Student: The target is a thioredoxin family protein from Paenibacillus: MNGQVPSDIDLLYLYSPLCGTCNVASRMLDVVEHLLPELRFERLNVNEVPDLAQAYQVESVPCLLIWRTIEVKRNQQDLISHNVFVYPQKIYAFHSIPYLYERLRGGGMDDSSR

The starting nanobody, numbered sequentially along its chain, is: QVQLQESGGGLVQAGGSLRLSCAASGHVSSIKVYGWFRQAPGKEREFVGAIRVKYDRASYADSVKDRFTISRDNAKNTVYLEMNNLKPEDTAVYYCAASEISVPFYYLESYYKYWGQGTQVTVSS

Co-folded model of the target and the binder:
Amino acid sequence: MNGQVPSDIDLLYLYSPLCGTCNVASRMLDVVEHLLPELRFERLNVNEVPDLAQAYQVESVPCLLIWRTIEVKRNQQDLISHNVFVYPQKIYAFHSIPYLYERLRGGGMDDSSR
Amino acid sequence: QVQLQESGGGLVQAGGSLRLSCAASGHVSSIKVYGWFRQAPGKEREFVGAIRVKYDRASYADSVKDRFTISRDNAKNTVYLEMNNLKPEDTAVYYCAASEISVPFYYLESYYKYWGQGTQVTVSS
Repeated sequence: MNGQVPSDIDLLYLYSPLCGTCNVASRMLDVVEHLLPELRFERLNVNEVPDLAQAYQVESVPCLLIWRTIEVKRNQQDLISHNVFVYPQKIYAFHSIPYLYERLRGGGMDDSSR
Repeated sequence: QVQLQESGGGLVQAGGSLRLSCAASGHVSSIKVYGWFRQAPGKEREFVGAIRVKYDRASYADSVKDRFTISRDNAKNTVYLEMNNLKPEDTAVYYCAASEISVPFYYLESYYKYWGQGTQVTVSS
């Protein structure tokens, strides 16, 4: 599970029905999903997947797991490529739609420090 | 509350083709993923392929990906496994499975709540 990349999901949003902030995060992700149709979003109640939450060390919800992001190369503006994370990145803080958009459409050549 | 019934198994010569059907009934609107698994005699059950309802997108195990095709007929609530260029090593009981959650890794059998009884496929040389 961990160390593998899903074949048809780029992003997985984990929530709980008991989570007060998950509705706000979900609404932000609705907008982001519309803005980034190249990325495949899925959503999952964390209580239905305790072994997945344990494997990725998901500490709280809302949580976004990121296996793929988009990169558009500046010197070749029409080219779209993907950054792939076999150990998915995790977002717990859903600051704003521009923040989420930037994280998912970053020009990351590097990253891994955190 | 979902029942799955496989059909279409049988005996076929190597190099031949066979199409399995999985008819779903009951509360089918809750299903997000359909999977196909198989179990050969004396071996553990293994993943064959799956289809995600949201995008009608299929994925396959490496051993079958150029020979097998999964499709759906939404009007009939039926999932198909079309098997081409069959080999003796494809001999197995084939199971249809269904999940109500957006399973990120199709091979994780524990997330498939509903299973059919299986249909035998035998490929002779």

Tutor: All structures and outcomes here are computed rather than measured, with each effect drawn from comparing predicted interfaces.

Student: The first candidate is K54R, in the binder's CDR2, where lysine forms a salt bridge with target E33. Would it be expected to raise or lower binding?

Tutor: Neither; predicted binding is about unchanged. Arginine keeps the bridge, so either positive side chain seems to serve. The starting design remains the parent.

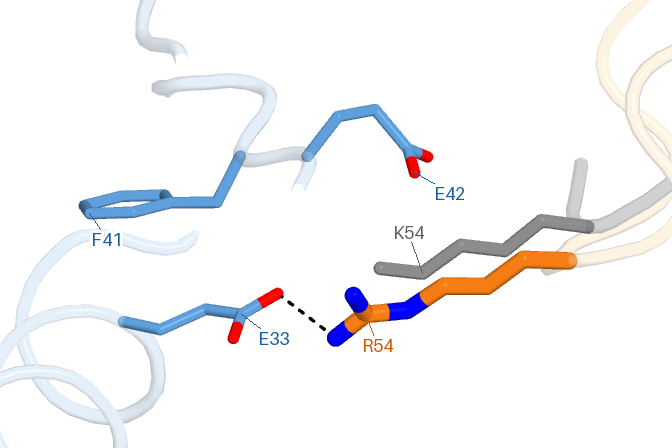
K54R beside target E33, F41 and E42, with the old side chain gray, the new orange and target residues blue. Only one of the repeated predictions is pictured each time, with dashes for its possible hydrogen bonds; the description keeps to bonds found in a majority of the models.

Student: In CDR3, E100 has no steady target contact, while F105 rests against target M1, Q4, V5, P6 and W67. Do E100D and F105V together weaken predicted binding?

Tutor: No, they are predicted to strengthen it, giving a new parent. D100 makes no steady contact either, and V105 only grazes target M1 and L52. Elsewhere, binder Y106 and Y107 lose hydrogen bonds, but R52 gains a salt bridge to target E42, and Y55 engages target R40 and F41. The gain may be indirect.

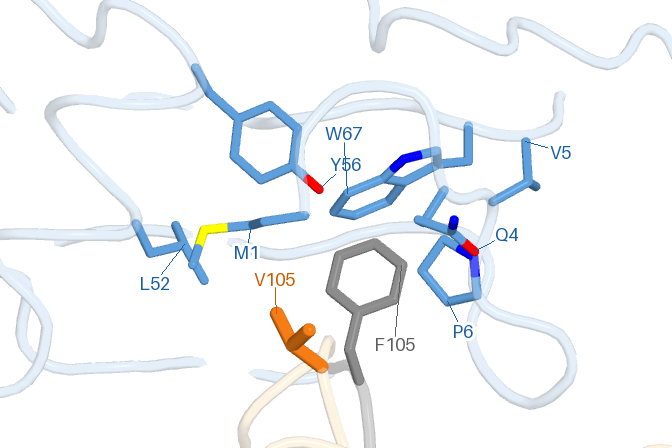
F105V near target M1, P6, L52 and W67.

Student: Would V105F, reversing that lightly touching valine, hurt?

Tutor: No, it is expected to help, and this becomes the parent. The ring again covers target M1, Q4, V5, P6 and W67, and binder Y55 gains a hydrogen bond to target E33. Only E100D now differs from the start, so it accounts for the net gain, perhaps by altering the loop's shape.

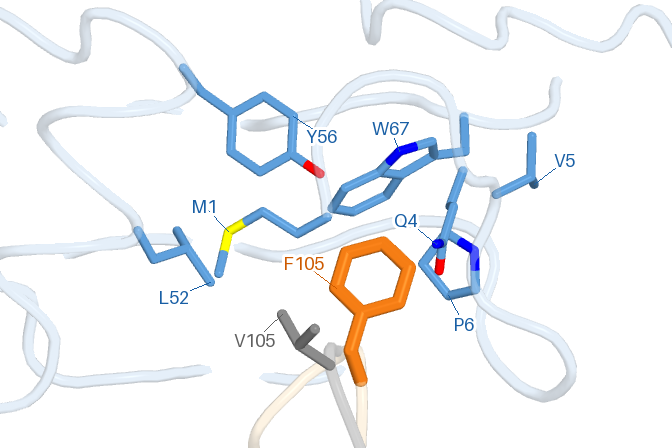
V105F near target M1, Q4, V5, P6 and W67.

Student: Binder Y55 touches target E33, R40 and F41, and binder R57 lies against target D8 and the like-charged R40. Which way would Y55D with R57D move predicted binding?

Tutor: Sharply down, most likely, and no reliable pose emerges. Losing the ring and placing negative charges near target E33 and D8 could both contribute.

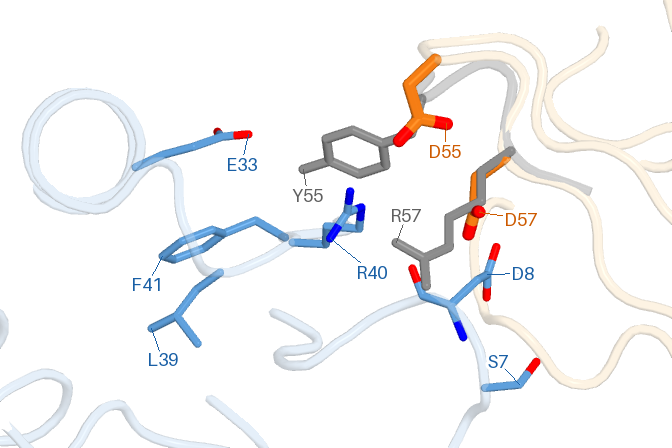
Y55D and R57D laid onto the parent's pose, near target D8, E33, R40 and F41.

Student: Binder S59 hydrogen-bonds to target S7, and binder P104 nestles against target P6, L12 and L52. Are S59Q and P104Y predicted to make a weaker binder?

Tutor: Yes, far weaker in the prediction, with no convincing placement. Tyrosine may overfill proline's hydrophobic niche, though glutamine could share the blame.

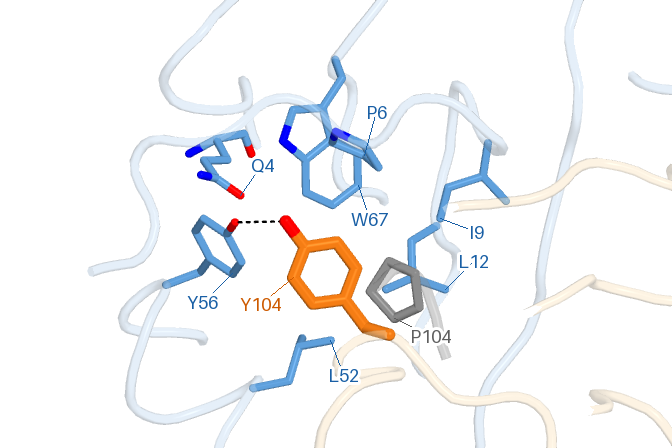
P104Y near target P6, L12 and L52.

Student: Binder Y106 leans on target D8, while binder Y111 covers target V49 and D51, hydrogen-bonding to D51. Would Y106K with Y111K hurt?

Tutor: Yes, it's predicted to hurt badly. The lysines instead hydrogen-bond to target Y56 and the E48 backbone, and binder F105 loses target M1, Q4 and V5. Nearby aspartates notwithstanding, positive charge seems a poor substitute for packing here.

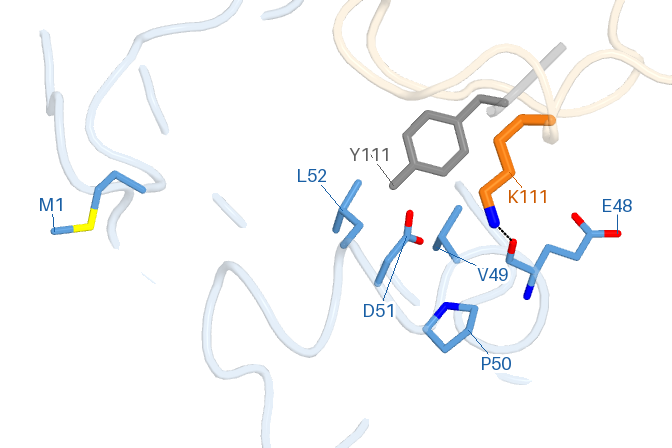
Y111K near target E48, V49 and D51.

Student: What would P104Y with Y111H do, changing the residues on target P6, L12 and L52 and on V49 and D51?

Tutor: The pair is predicted to lower binding greatly, and the pose becomes uncertain. Both candidates containing P104Y fare badly, which casts suspicion on it, but neither isolates it.

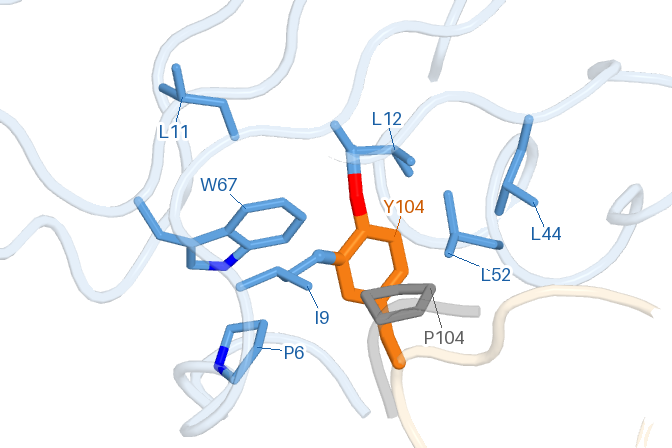
P104Y near target P6, L12, L44 and L52.

Student: Does R57Q alone, replacing the arginine against target D8 and R40, weaken modelled binding?

Tutor: No, predicted binding holds level, and the parent stays. Glutamine still touches target D8 and swaps the like-charge encounter with R40 for a hydrogen bond. Positive charge appears unnecessary here.

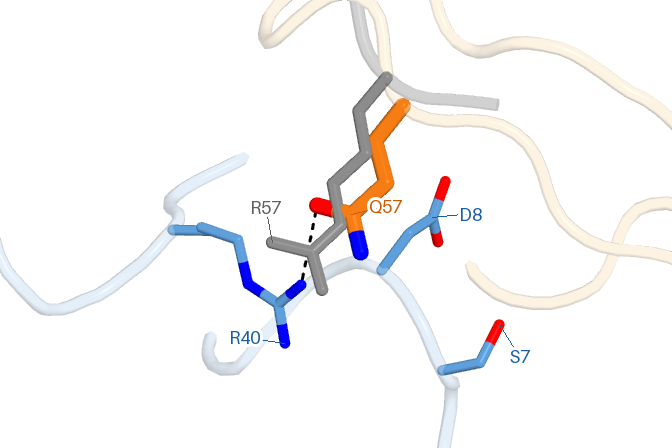
R57Q near target S7, D8 and R40.

Student: Binder S102 hydrogen-bonds to target E42 and the R43 backbone. Would S102H hurt?

Tutor: Yes, severely, by prediction. Histidine keeps E42 but loses the backbone bond. Binder R52 also loses its salt bridge to target E42, which binder K54 picks up. The larger side chain probably disturbs a close-fitting polar network.

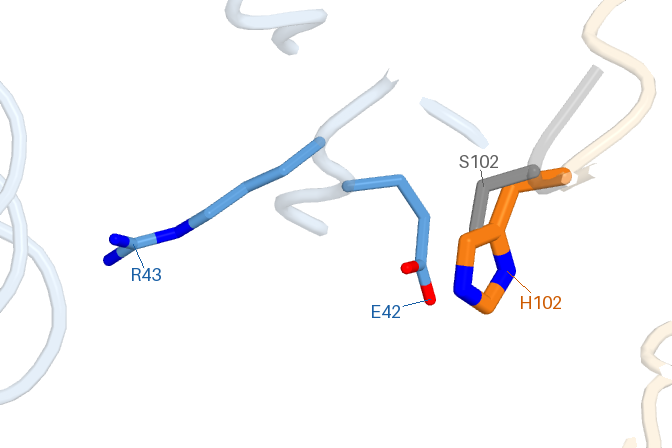
S102H beside target E42 and R43.

Student: Would S59K with V103F be expected to raise or lower binding? The serine bonds to target S7, and the valine just brushes target L44.

Tutor: Lower it, the prediction suggests. Lysine touches S7 without the hydrogen bond, and phenylalanine still only brushes L44. Binder R52 loses its bridge to target E42, and F105 loses target V5. The added bulk may shift the fit, though either mutation could be responsible.

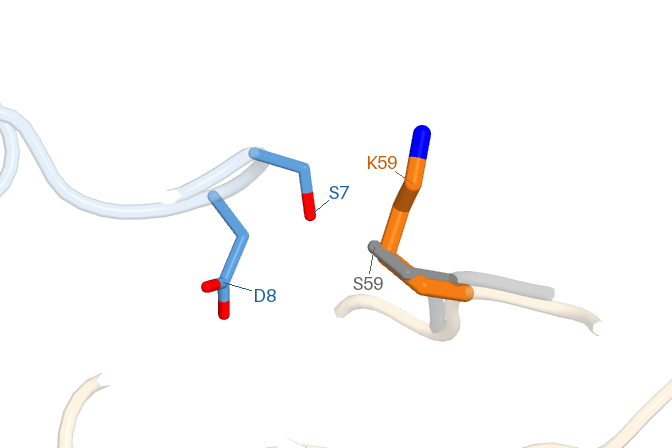
S59K beside target S7 and D8.

Student: Does F105N, removing the ring from target M1, Q4, V5, P6 and W67, weaken computed binding?

Tutor: No, it is predicted to stay about the same, so the parent stands. Asparagine merely skims target L52 and Y56. The contacts don't explain why it matches phenylalanine when valine falls short, but the ring looks dispensable.

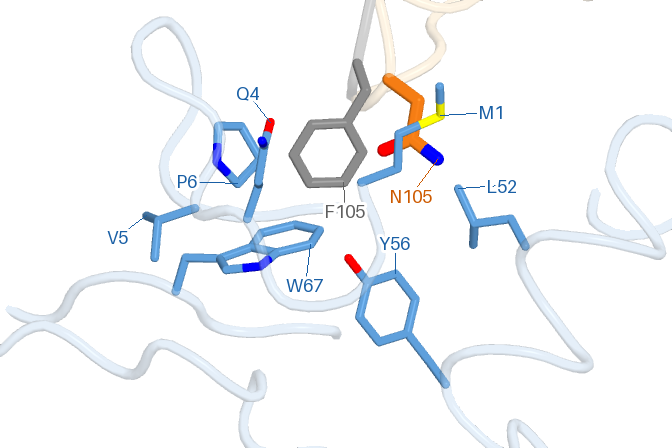
F105N near target M1, P6, L52, Y56 and W67.

Student: Binder R52 forms salt bridges with target D8 and E42 and touches I9. Would R52S hurt, paired with F105G at that same ring?

Tutor: Yes, heavily, the prediction says, leaving no dependable pose. Since position 105 tolerates asparagine, the lost bridges are the likelier cause, though glycine might also loosen the loop.

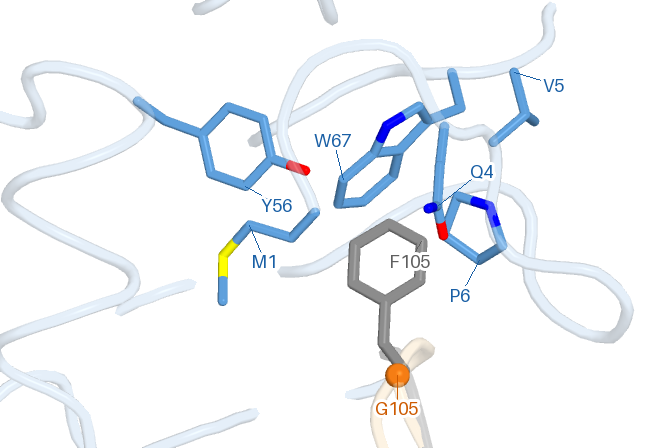
F105G laid onto the parent's pose, near target M1, Q4, P6 and W67.

Student: How would S102N affect predicted binding, at the serine bonded to target E42 and the R43 backbone?

Tutor: It is expected to lower it steeply. Asparagine also keeps E42 and misses the backbone. Binder R52 loses its E42 bridge, and Y55 slips off target R40 and F41. Even modest enlargement seems too much.

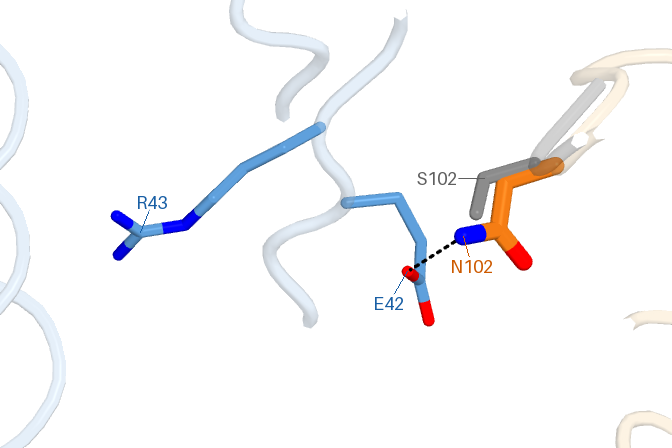
S102N beside target E42 and R43.

Student: Are V103I and Y106L predicted to make a weaker binder? The valine grazes target L44, and the tyrosine rests on target D8.

Tutor: No, a stronger one in the model, and it becomes the parent. I103 has no steady contact, L106 still rests on D8, and binder P104 loses target P6. These contacts don't explain the gain, and neither mutation can be credited alone.

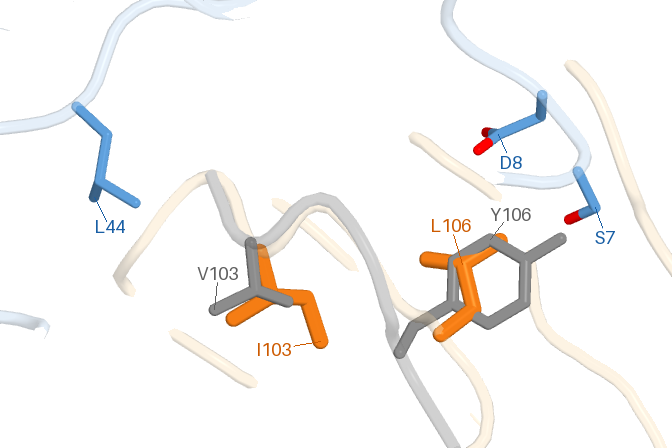
Y106L and V103I near target S7, D8 and L44.

Student: Binder F105 now touches target Y56 as well as its earlier partners, and binder Y107 hydrogen-bonds to target Q4. Would F105Y with Y107P hurt?

Tutor: No, no real effect is predicted, so the parent is kept. Y105 hydrogen-bonds to target Y56 and the backbone of M1 and Q4, while P107 makes no steady contact. Gains and losses may cancel.

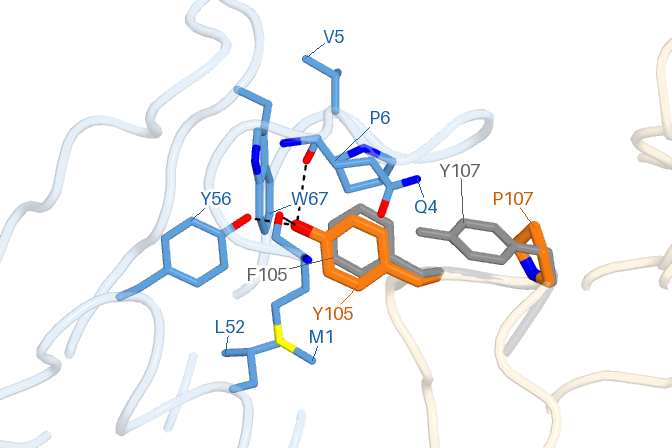
F105Y and Y107P near target M1, Q4 and Y56.

Student: Would R52S by itself, at the arginine contacting target D8, I9 and E42, be expected to raise or lower binding?

Tutor: Lower it greatly, according to the prediction. Serine has no steady contact, and binder S102 loses its bond to the target R43 backbone. Arginine's reach and charge appear to anchor this acidic patch.

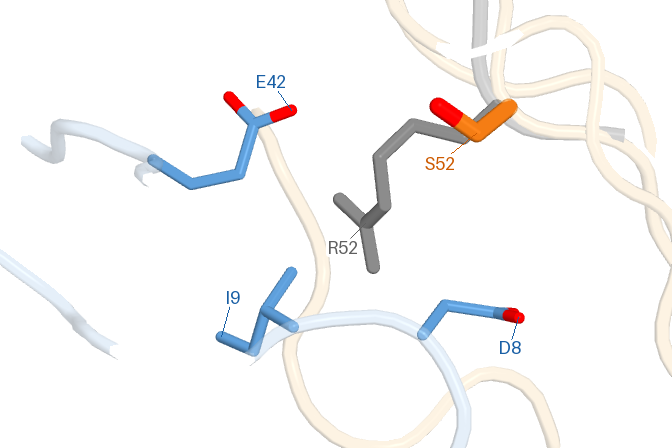
R52S near target D8, I9 and E42.

Student: Does R52P with Y111W weaken predicted binding, replacing that bridging arginine and the tyrosine on target V49 and D51?

Tutor: Yes, drastically in the prediction, with no trustworthy pose. Proline cannot form salt bridges, which may be explanation enough, so tryptophan's own effect stays unknown.

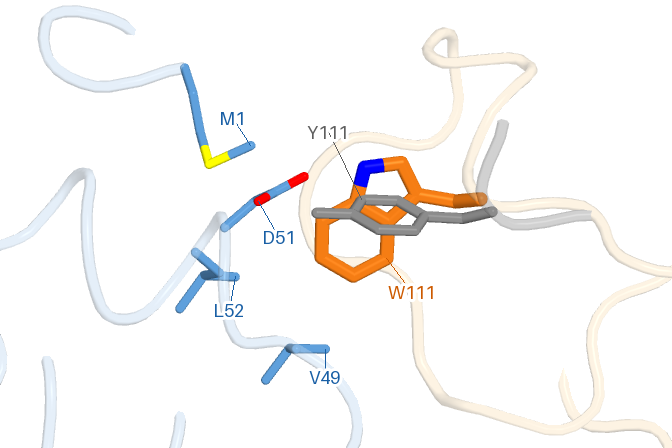
Y111W near target V49, D51 and L52.

Student: Would S102Y hurt, in place of the serine bonded to target E42 and the R43 backbone?

Tutor: Yes, it's predicted to hurt a lot. Tyrosine hydrogen-bonds to target D8 and touches I9, E42 and L44, but the backbone bond goes, and binder R52 loses I9 and E42. Like histidine and asparagine, it seems to crowd out arginine's bridge, and extra contacts don't compensate.

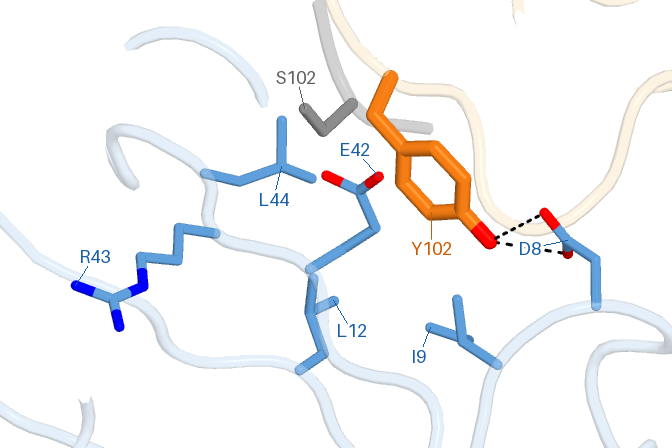
S102Y near target D8, I9, E42, R43 and L44.

Student: Which design is best overall?

Tutor: The one carrying E100D, V103I and Y106L, predicted to bind far better than the start, with a confidently modelled interface: QVQLQESGGGLVQAGGSLRLSCAASGHVSSIKVYGWFRQAPGKEREFVGAIRVKYDRASYADSVKDRFTISRDNAKNTVYLEMNNLKPEDTAVYYCAASDISIPFLYLESYYKYWGQGTQVTVSS

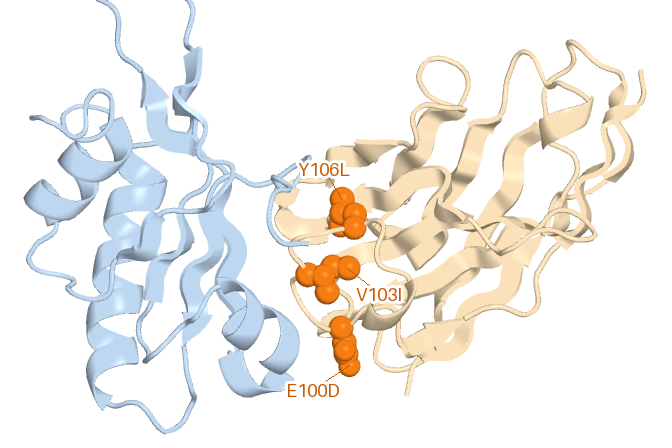
The final complex, target pale blue and binder pale orange, with side chains that differ from the start as orange spheres.

Student: What does this target want from a binder?

Tutor: The predictions most clearly favor arginine at binder position 52, bridging target D8 and E42, and a small serine at 102, bonding to target E42 and the R43 backbone. They also favor a positive residue at 54 for target E33, and aspartate at 100, which apparently acts indirectly.

On evidence from paired mutations only, they favor I103 with L106, and keeping Y55 on target E33, R40 and F41, S59 on target S7, compact P104 on target L12 and L52, and Y111 on target V49 and D51. Binder positions 57 and 105 are more forgiving, although phenylalanine beats valine at 105.

The predictions argue against removing R52, enlarging S102, making both 55 and 57 acidic, or putting lysines at both 106 and 111, and they cast suspicion on bulk at 104.